# An antibody Fv against a DUF1330 domain-containing protein

Target, from Gammaproteobacteria: MTLLPVFLHIESSPNLQESQAFQQYIGLAPQLMQQYGGVPIASYDVEEALDGGRSPKAFVVVSFPDREAIYAFFNDPAYQAIIPLRDKAFAHLRFFITSERI

Starting Fv: VH: EVQLVQSGAEVKKPGSSVKVSCKASGGNFSRNLISWVRQAPGQGLEWMGVILPILGFTNYAQKFQGRVTITADESTSTAYMELSSLRSEDTAVYYCARVELNDFTLAYWGQGTLVTVSS VL: NFMLTQPHSVSESPGKTVTISCTRSSGSIRSSPVQWYQQRPGSAPTTVIYENNKRPSGVPDRFSGSIDSSSNSASLTISGLKTEDEADYYCQSFDYDLFTFVFGGGTKLTVL

A model of the two together, with the target as the first chain:
Amino acid sequence: MTLLPVFLHIESSPNLQESQAFQQYIGLAPQLMQQYGGVPIASYDVEEALDGGRSPKAFVVVSFPDREAIYAFFNDPAYQAIIPLRDKAFAHLRFFITSERI
Amino acid sequence: EVQLVQSGAEVKKPGSSVKVSCKASGGNFSRNLISWVRQAPGQGLEWMGVILPILGFTNYAQKFQGRVTITADESTSTAYMELSSLRSEDTAVYYCARVELNDFTLAYWGQGTLVTVSS
Amino acid sequence: NFMLTQPHSVSESPGKTVTISCTRSSGSIRSSPVQWYQQRPGSAPTTVIYENNKRPSGVPDRFSGSIDSSSNSASLTISGLKTEDEADYYCQSFDYDLFTFVFGGGTKLTVL
Repeated sequence: MTLLPVFLHIESSPNLQESQAFQQYIGLAPQLMQQYGGVPIASYDVEEALDGGRSPKAFVVVSFPDREAIYAFFNDPAYQAIIPLRDKAFAHLRFFITSERI
Repeated sequence: EVQLVQSGAEVKKPGSSVKVSCKASGGNFSRNLISWVRQAPGQGLEWMGVILPILGFTNYAQKFQGRVTITADESTSTAYMELSSLRSEDTAVYYCARVELNDFTLAYWGQGTLVTVSS
Repeated sequence: NFMLTQPHSVSESPGKTVTISCTRSSGSIRSSPVQWYQQRPGSAPTTVIYENNKRPSGVPDRFSGSIDSSSNSASLTISGLKTEDEADYYCQSFDYDLFTFVFGGGTKLTVL
């Protein structure tokens, strides 16, 4: 049986005025992702937006076994409980479910 | 259904510590916030702190920072609140409550534990 | 960080309507859902209103909640007052910035 992973792509900009909330969140959320098979596979700092528009400060890619695992992570009551920390921690944050292009 | 059962009443001397237990049943203890709230005689509800057991995440009211420690034992579905350096003004009923996550309602309350601090 | 302020006491006759206010000191009352708890002597609090205006199962529809942005307040309204409504009432919100639970000071309702 061949399982094709799916990915959670995260675009983020930390809220620099709330560095404590940021440090708390990044110390907690990966533990929950791991429980659902989430493994970070890539992390990039944004150096420049070539189109001159707004850009996040970072991109992170987390591998998951399937999209149901991603849904389960976001629906976990423990994750929902720390959403206030998340919303304080980031000036910009977006999540995308992606897959490799065939 | 969610039920919270707390340990029995305690009488303490000033300067000592008290540790109140809160055993949960009928729910997913580890993945839900548990708050602690106290009420001195004739007074209002005063929030003390919260724990998310599975992550060990805690947050305390500033008034209690340095004196309160909230812990959880996932294997027994039990939360604990320990208050140190007790004073007479710490005489109160201490409640644990389970938080409803959509709106942060304290939806299920323990029966309360009376802690009397007398010299 | 914000505080929630309630009147210390209110009273009204059976069959009448009473309103208990809960005023937020800073930031918008709309920023966090407001809950209301009833506490009878010797008992733990129970929820009568959550998410500003919703009733848990078993709470009579004569209990209602509302939000007023112009006064930056929430209100609990109890119509058709009964003697069993005599209790202490607390409003509560969550401070998302501090990750804290904020209670109002409580209101003693007397039904004369």

The site was largely helical and spanned two stretches of the target, Q24 to Y36 and D76 to K88. Target L28, L32, P77, A78, A81, I82, P84 and L85 offered nonpolar surface, while Q35, D76 and K88 offered polar partners. All three heavy-chain CDRs and CDR-L3 made contact. Numbering is sequential along each chain.

Structures and binding changes alike were predicted computationally, and none was measured. Each mutant was built on and compared with the template, the best design up to that point.

## Across the CDR loops

The first mutant combined heavy-chain R to V at position 31, L to Y at 33 and F to M at 57 with light-chain Y to L at 96. Computed binding went down. Heavy-chain R31 had formed a salt bridge with target D76, which valine cannot do, while L33 had packed against target A81 and F57 against target L28 and L85. No reliable pose emerged, and no single edit could be blamed.

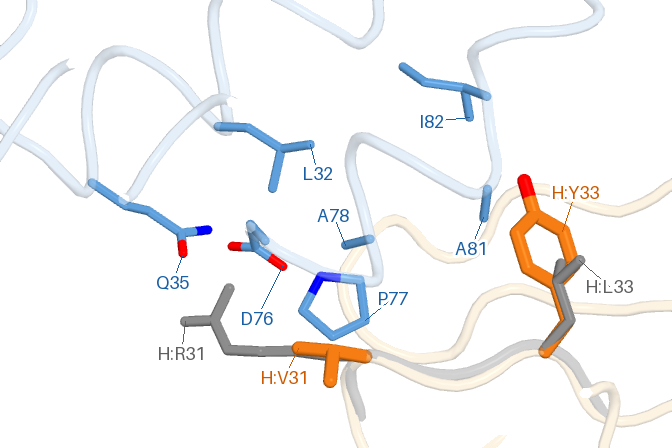
Heavy-chain R to V at 31 and L to Y at 33 are overlaid on the template pose near target Q35, D76 and A81, with old side chains gray, new ones orange and target residues blue. Here and below, any dashes link polar atoms that lie close in one sampled model; the discussion ignores those that don't recur across predictions.

Heavy-chain N to S at position 32, L to M at 101 and F to D at 104, together with light-chain F to P at 99, lowered computed binding. Both phenylalanines had rested on target P84. Removing those rings may have uncovered nonpolar surface, though the new contacts were uncertain.

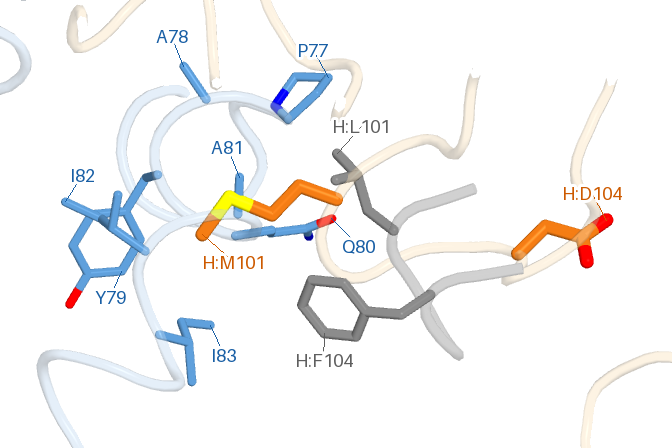
Heavy-chain L to M at 101 and F to D at 104 are overlaid on the template pose near target P77 and A81.

Next came heavy-chain L to I at position 52, I to F at 54 and F to V at 57, with light-chain L to D at 98. Computed binding fell, and the mutant could not be placed reliably. Heavy-chain L52 had met target A78 and A81. The CDR-H2 edits stayed hydrophobic but changed shape, an effect inseparable here from the added charge in CDR-L3.

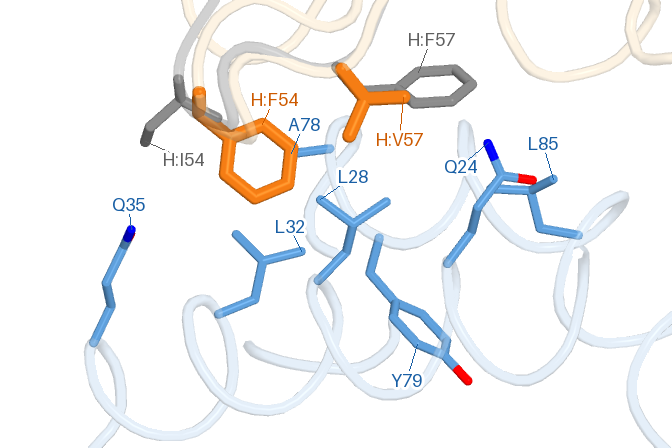
Heavy-chain I to F at 54 and F to V at 57 are overlaid on the template pose near target L28, L32 and L85.

With light-chain D to S at position 97 alone, computed binding went down. This CDR-L3 residue had made a backbone hydrogen bond with target K88, which serine could in principle keep. The pose became uncertain, and the contacts did not explain why.

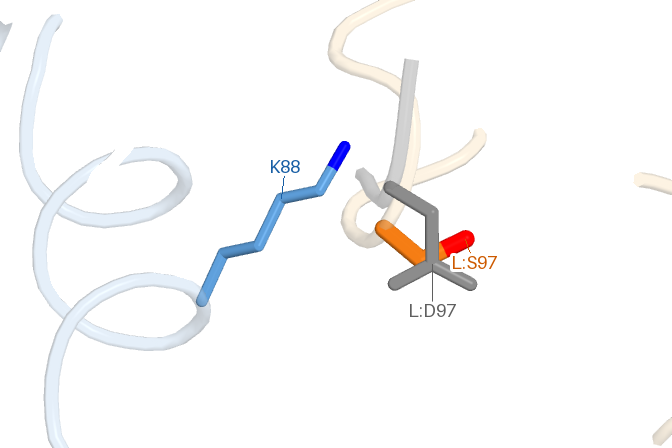
Light-chain D to S at 97 is shown beside target K88.

Another mutant joined heavy-chain R to N at position 31, L to F at 52 and I to M at 54 with light-chain Y to E at 96. Computed binding dropped, leaving no dependable pose. Losing the charge paired with target D76, crowding target A78 and removing a ring from target P84 were all possible causes.

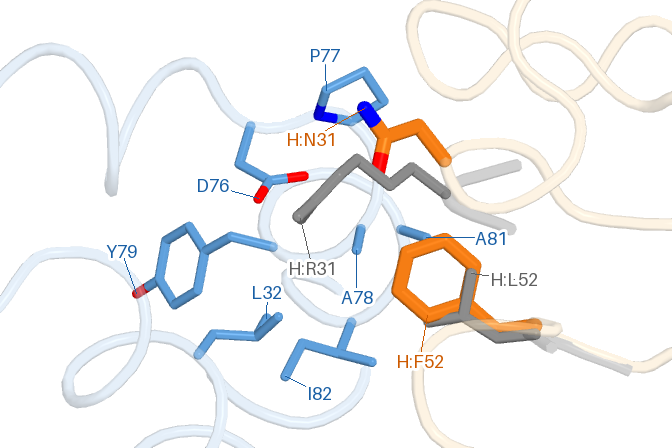
Heavy-chain R to N at 31 and L to F at 52 are overlaid on the template pose near target D76, A78 and A81.

## Nonpolar contacts of CDR-H2, CDR-L3 and CDR-H3

Heavy-chain L to F at position 55 sent computed binding down. The CDR-H2 leucine had nestled among target L28, Q31, L32 and I82. The new contacts were unresolved, but a rigid ring may have been too bulky for that space.

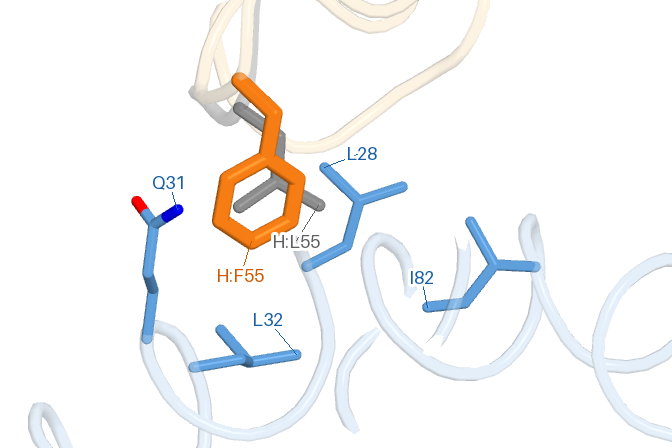
Heavy-chain L to F at 55 is shown among target L28, Q31, L32 and I82.

After light-chain F to W at position 99, computed binding declined. The phenylalanine had covered target P84 and L85, whereas tryptophan gave no trustworthy pose. Its larger ring system perhaps fitted poorly between loop and helix.

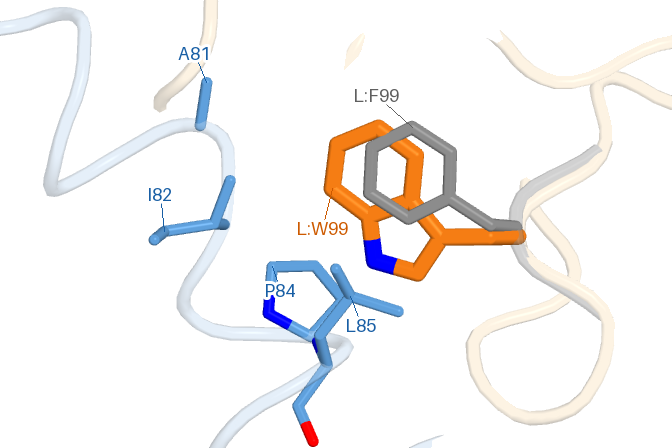
Light-chain F to W at 99 is overlaid on the template pose near target P84 and L85.

Heavy-chain L to M at position 101, now on its own, reduced computed binding. The CDR-H3 leucine had lain against target P77 and A81. Methionine, which could not be placed with confidence, may have been too long or flexible for these small residues.

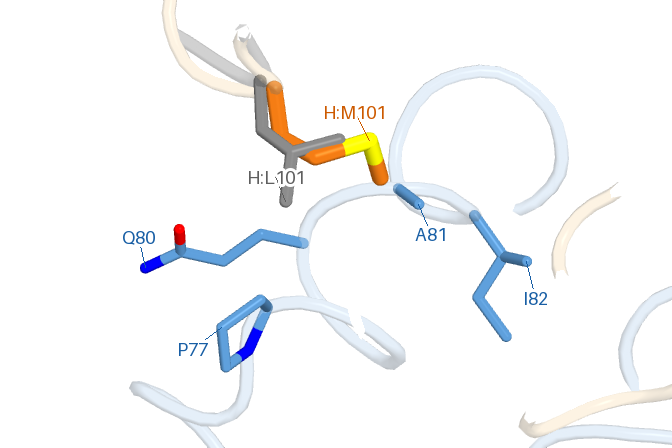
Heavy-chain L to M at 101 is overlaid on the template pose near target P77, Q80 and A81.

Light-chain F to I at position 99 brought computed binding down. The packing against target P84 and L85 gave way to an uncertain pose. Taken with the tryptophan and proline mutants, this suggested a preference for a flat ring of phenylalanine's size.

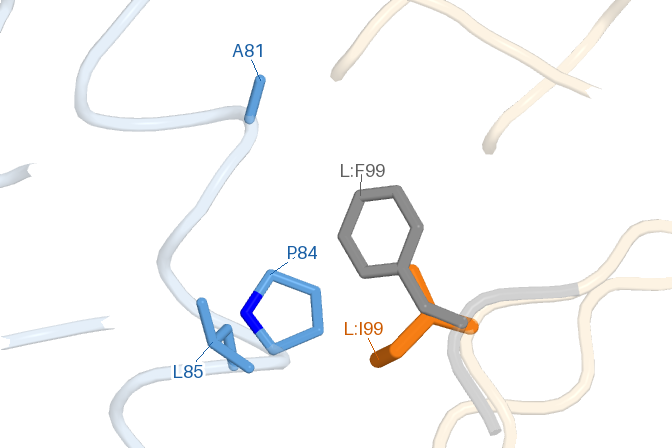
Light-chain F to I at 99 is shown with target A81, P84 and L85.

With heavy-chain I to S at position 54, computed binding fell. Isoleucine had only grazed target L32, Q35 and A78, yet the mutant had no reliable placement. A nonpolar side chain here may have sheltered the interface edge or supported CDR-H2. The starting Fv remained the template.

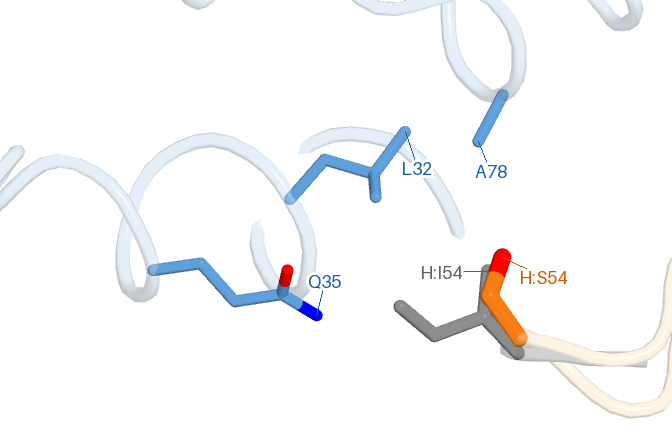
Heavy-chain I to S at 54 is overlaid on the template pose near target L32, Q35 and A78.

## Heavy-chain contacts along both target stretches

Heavy-chain N to Y at position 32 sent computed binding sharply up. The CDR-H1 asparagine had scarcely reached target P77, whereas tyrosine packed against it. Aromatic faces pair well with proline rings, which plausibly explained the gain. This mutant became the template.

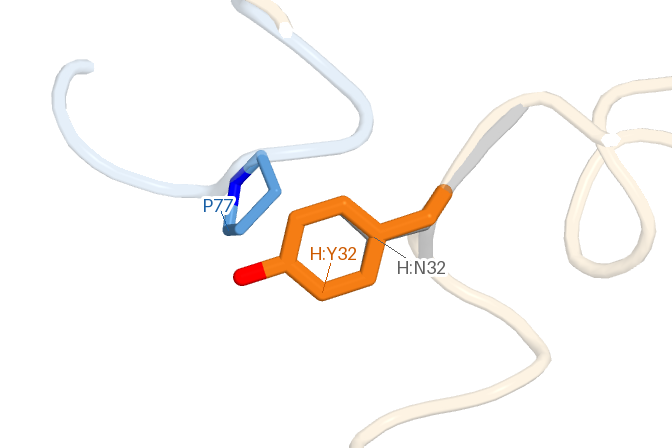
Heavy-chain N to Y at 32 is shown beside target P77.

On that template, heavy-chain I to N at position 54 drove computed binding far down. Marginal contacts with target Q35 and A78 gave way to an unreliable pose. They hardly accounted for so large a loss, but, as with serine, polarity seemed unwelcome here.

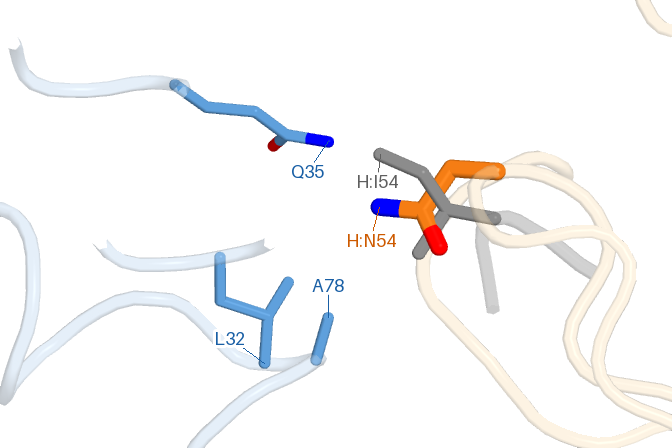
Heavy-chain I to N at 54 is shown with target L32, Q35 and A78.

Heavy-chain Y to P at position 32 cut computed binding steeply. The aromatic ring against target P77 was gone, and no credible pose remained. Proline may also have distorted the backbone next to heavy-chain R31.

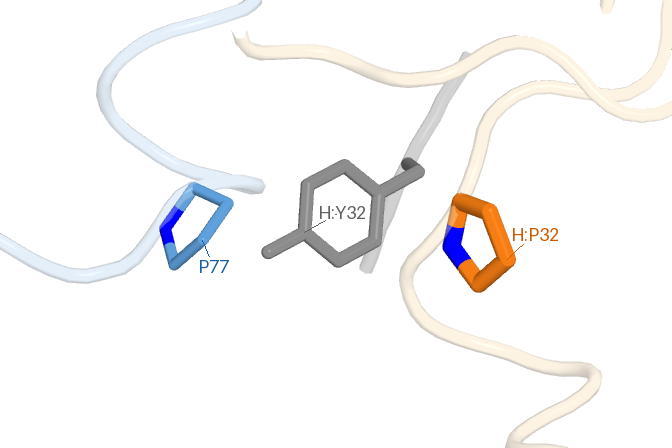
Heavy-chain Y to P at 32 is shown beside target P77.

After heavy-chain L to T at position 55, computed binding was much lower and the placement doubtful. Threonine, shorter and more polar, probably could not fill leucine's space among target L28, Q31, L32 and I82. Since phenylalanine had also fared worse, the fit appeared sensitive to size in both directions.

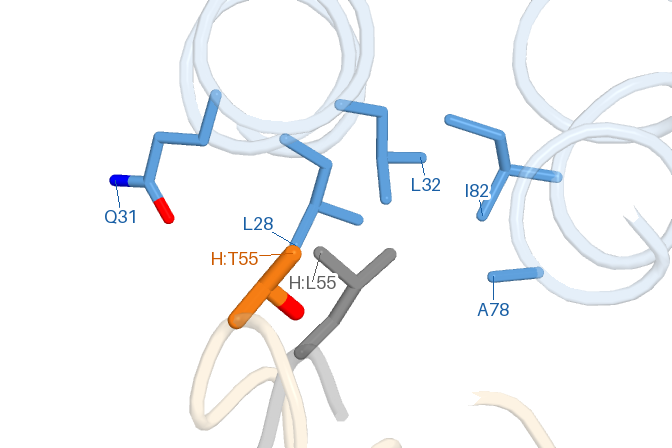
Heavy-chain L to T at 55 is shown among target L28, Q31, L32 and I82.

Heavy-chain F to L at position 104 produced a large drop in computed binding. The CDR-H3 ring had pressed on target P84, while leucine's contacts could not be established. Hydrophobicity alone seemed insufficient against this proline, much as at light-chain position 99.

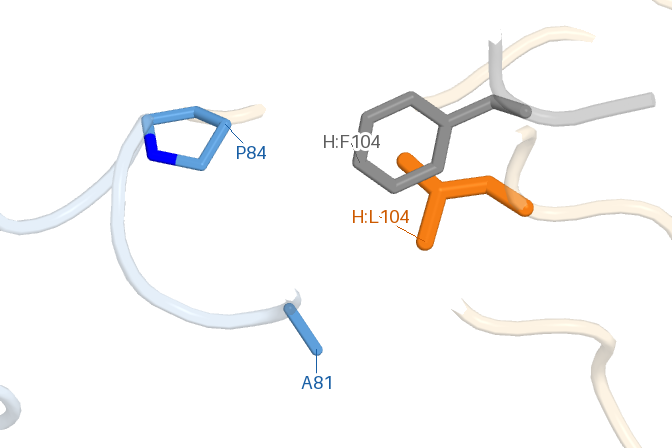
Heavy-chain F to L at 104 is shown with target A81 and P84.

With heavy-chain R to S at position 31, computed binding went down sharply. Arginine had supplied a hydrogen bond to target Q35, the salt bridge to D76 and a backbone-to-backbone hydrogen bond with A78. Serine lacks its reach and charge, a likely reason that no firm pose emerged.

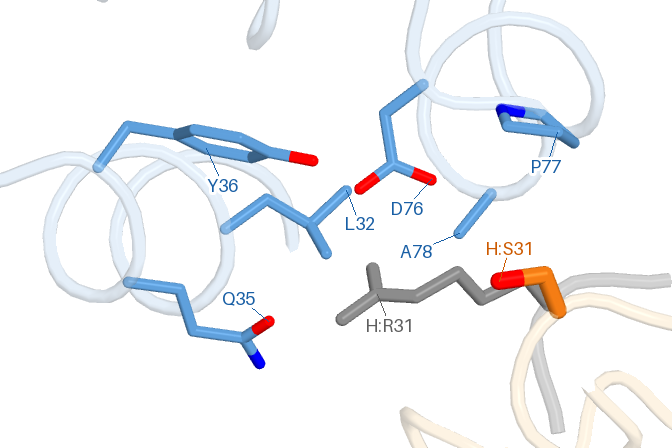
Heavy-chain R to S at 31 is overlaid on the template pose near target Q35, D76 and A78.

## CDR-H3 and the surrounding loops

Heavy-chain T to S at position 105 raised computed binding. Neither residue touched the target consistently, so the contacts offered no explanation. The edit joined heavy-chain Y32 in the template.

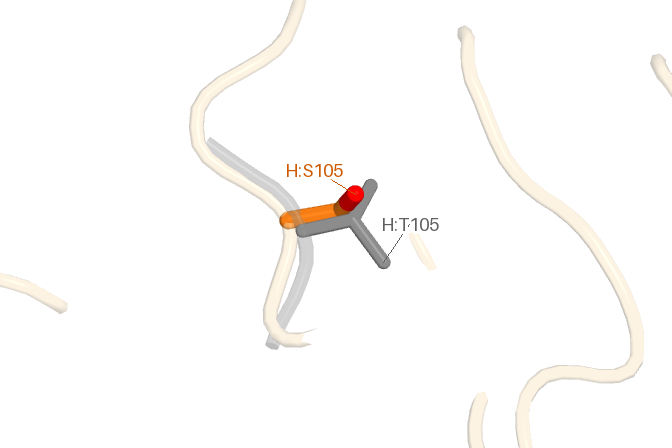
Heavy-chain T to S at 105 is shown with no target residue near enough to draw.

Heavy-chain I to V at position 54 and L to P at 101 were then combined with light-chain Y to K at 96 and D to S at 97. Computed binding went up, and all four edits were kept.

In the template, heavy-chain L101 had packed only against target P77. Proline also reached Q80 and A81, and may have stiffened CDR-H3. Heavy-chain V54 remained a faint nonpolar contact, and neighboring L55 regained packing against target L32. Light-chain K96 merely brushed target P84, where tyrosine had packed, and S97 kept the backbone hydrogen bond with target K88. No edit could be credited separately, and that serine alone had lowered computed binding in the starting Fv.

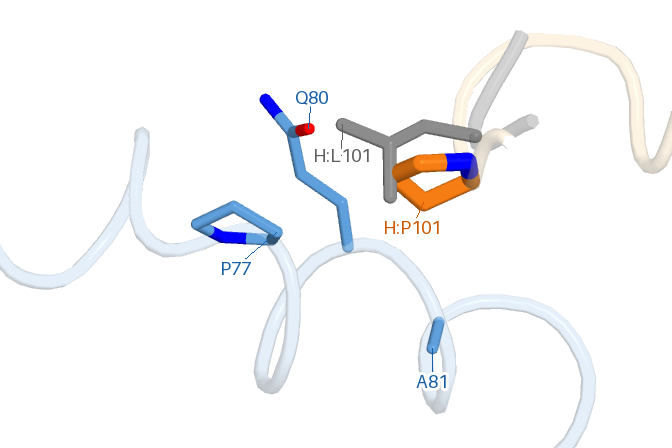
Heavy-chain L to P at 101 is shown with target P77, Q80 and A81.

## The whole interface

That mutant ranked best overall, with computed binding far above the start. It carried heavy-chain Y32, V54, P101 and S105, and light-chain K96 and S97.

Final Fv: VH: EVQLVQSGAEVKKPGSSVKVSCKASGGNFSRYLISWVRQAPGQGLEWMGVILPVLGFTNYAQKFQGRVTITADESTSTAYMELSSLRSEDTAVYYCARVEPNDFSLAYWGQGTLVTVSS VL: NFMLTQPHSVSESPGKTVTISCTRSSGSIRSSPVQWYQQRPGSAPTTVIYENNKRPSGVPDRFSGSIDSSSNSASLTISGLKTEDEADYYCQSFDKSLFTFVFGGGTKLTVL

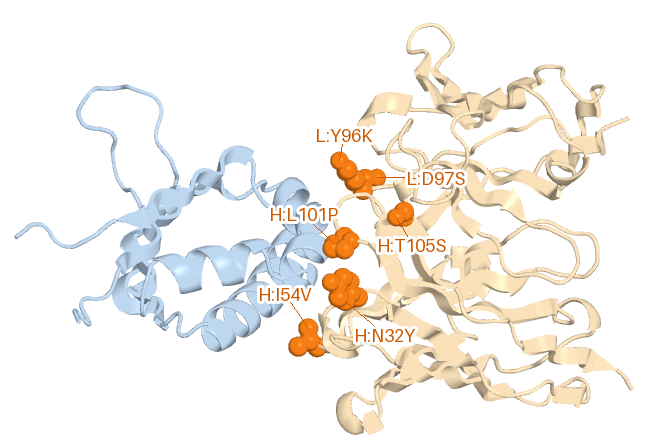
The final complex is shown with the target pale blue, the Fv pale orange and side chains that differ from the start as orange spheres.

The predictions favored aromatic rings against the target's prolines: heavy-chain Y32 on P77, and heavy-chain F104 and light-chain F99 on P84. They also favored a long, positive arginine at heavy-chain 31 for target Q35 and D76, and leucine at heavy-chain 55 for target L28, Q31 and L32.

Heavy-chain L33, L52 and F57 and light-chain F94 added nonpolar packing, though none was tested alone, and light-chain 97 held a backbone hydrogen bond with target K88. Compact nonpolar residues at heavy-chain 54 and 101 were favored only as part of a combination, and serine at heavy-chain 105 for no evident reason.

The predictions argued against polar residues at heavy-chain 54, a bulkier or smaller polar residue at 55, methionine at 101 and loss of the arginine at 31. They likewise disfavored tryptophan at light-chain 99, and nonaromatic residues there or at heavy-chain 32 and 104.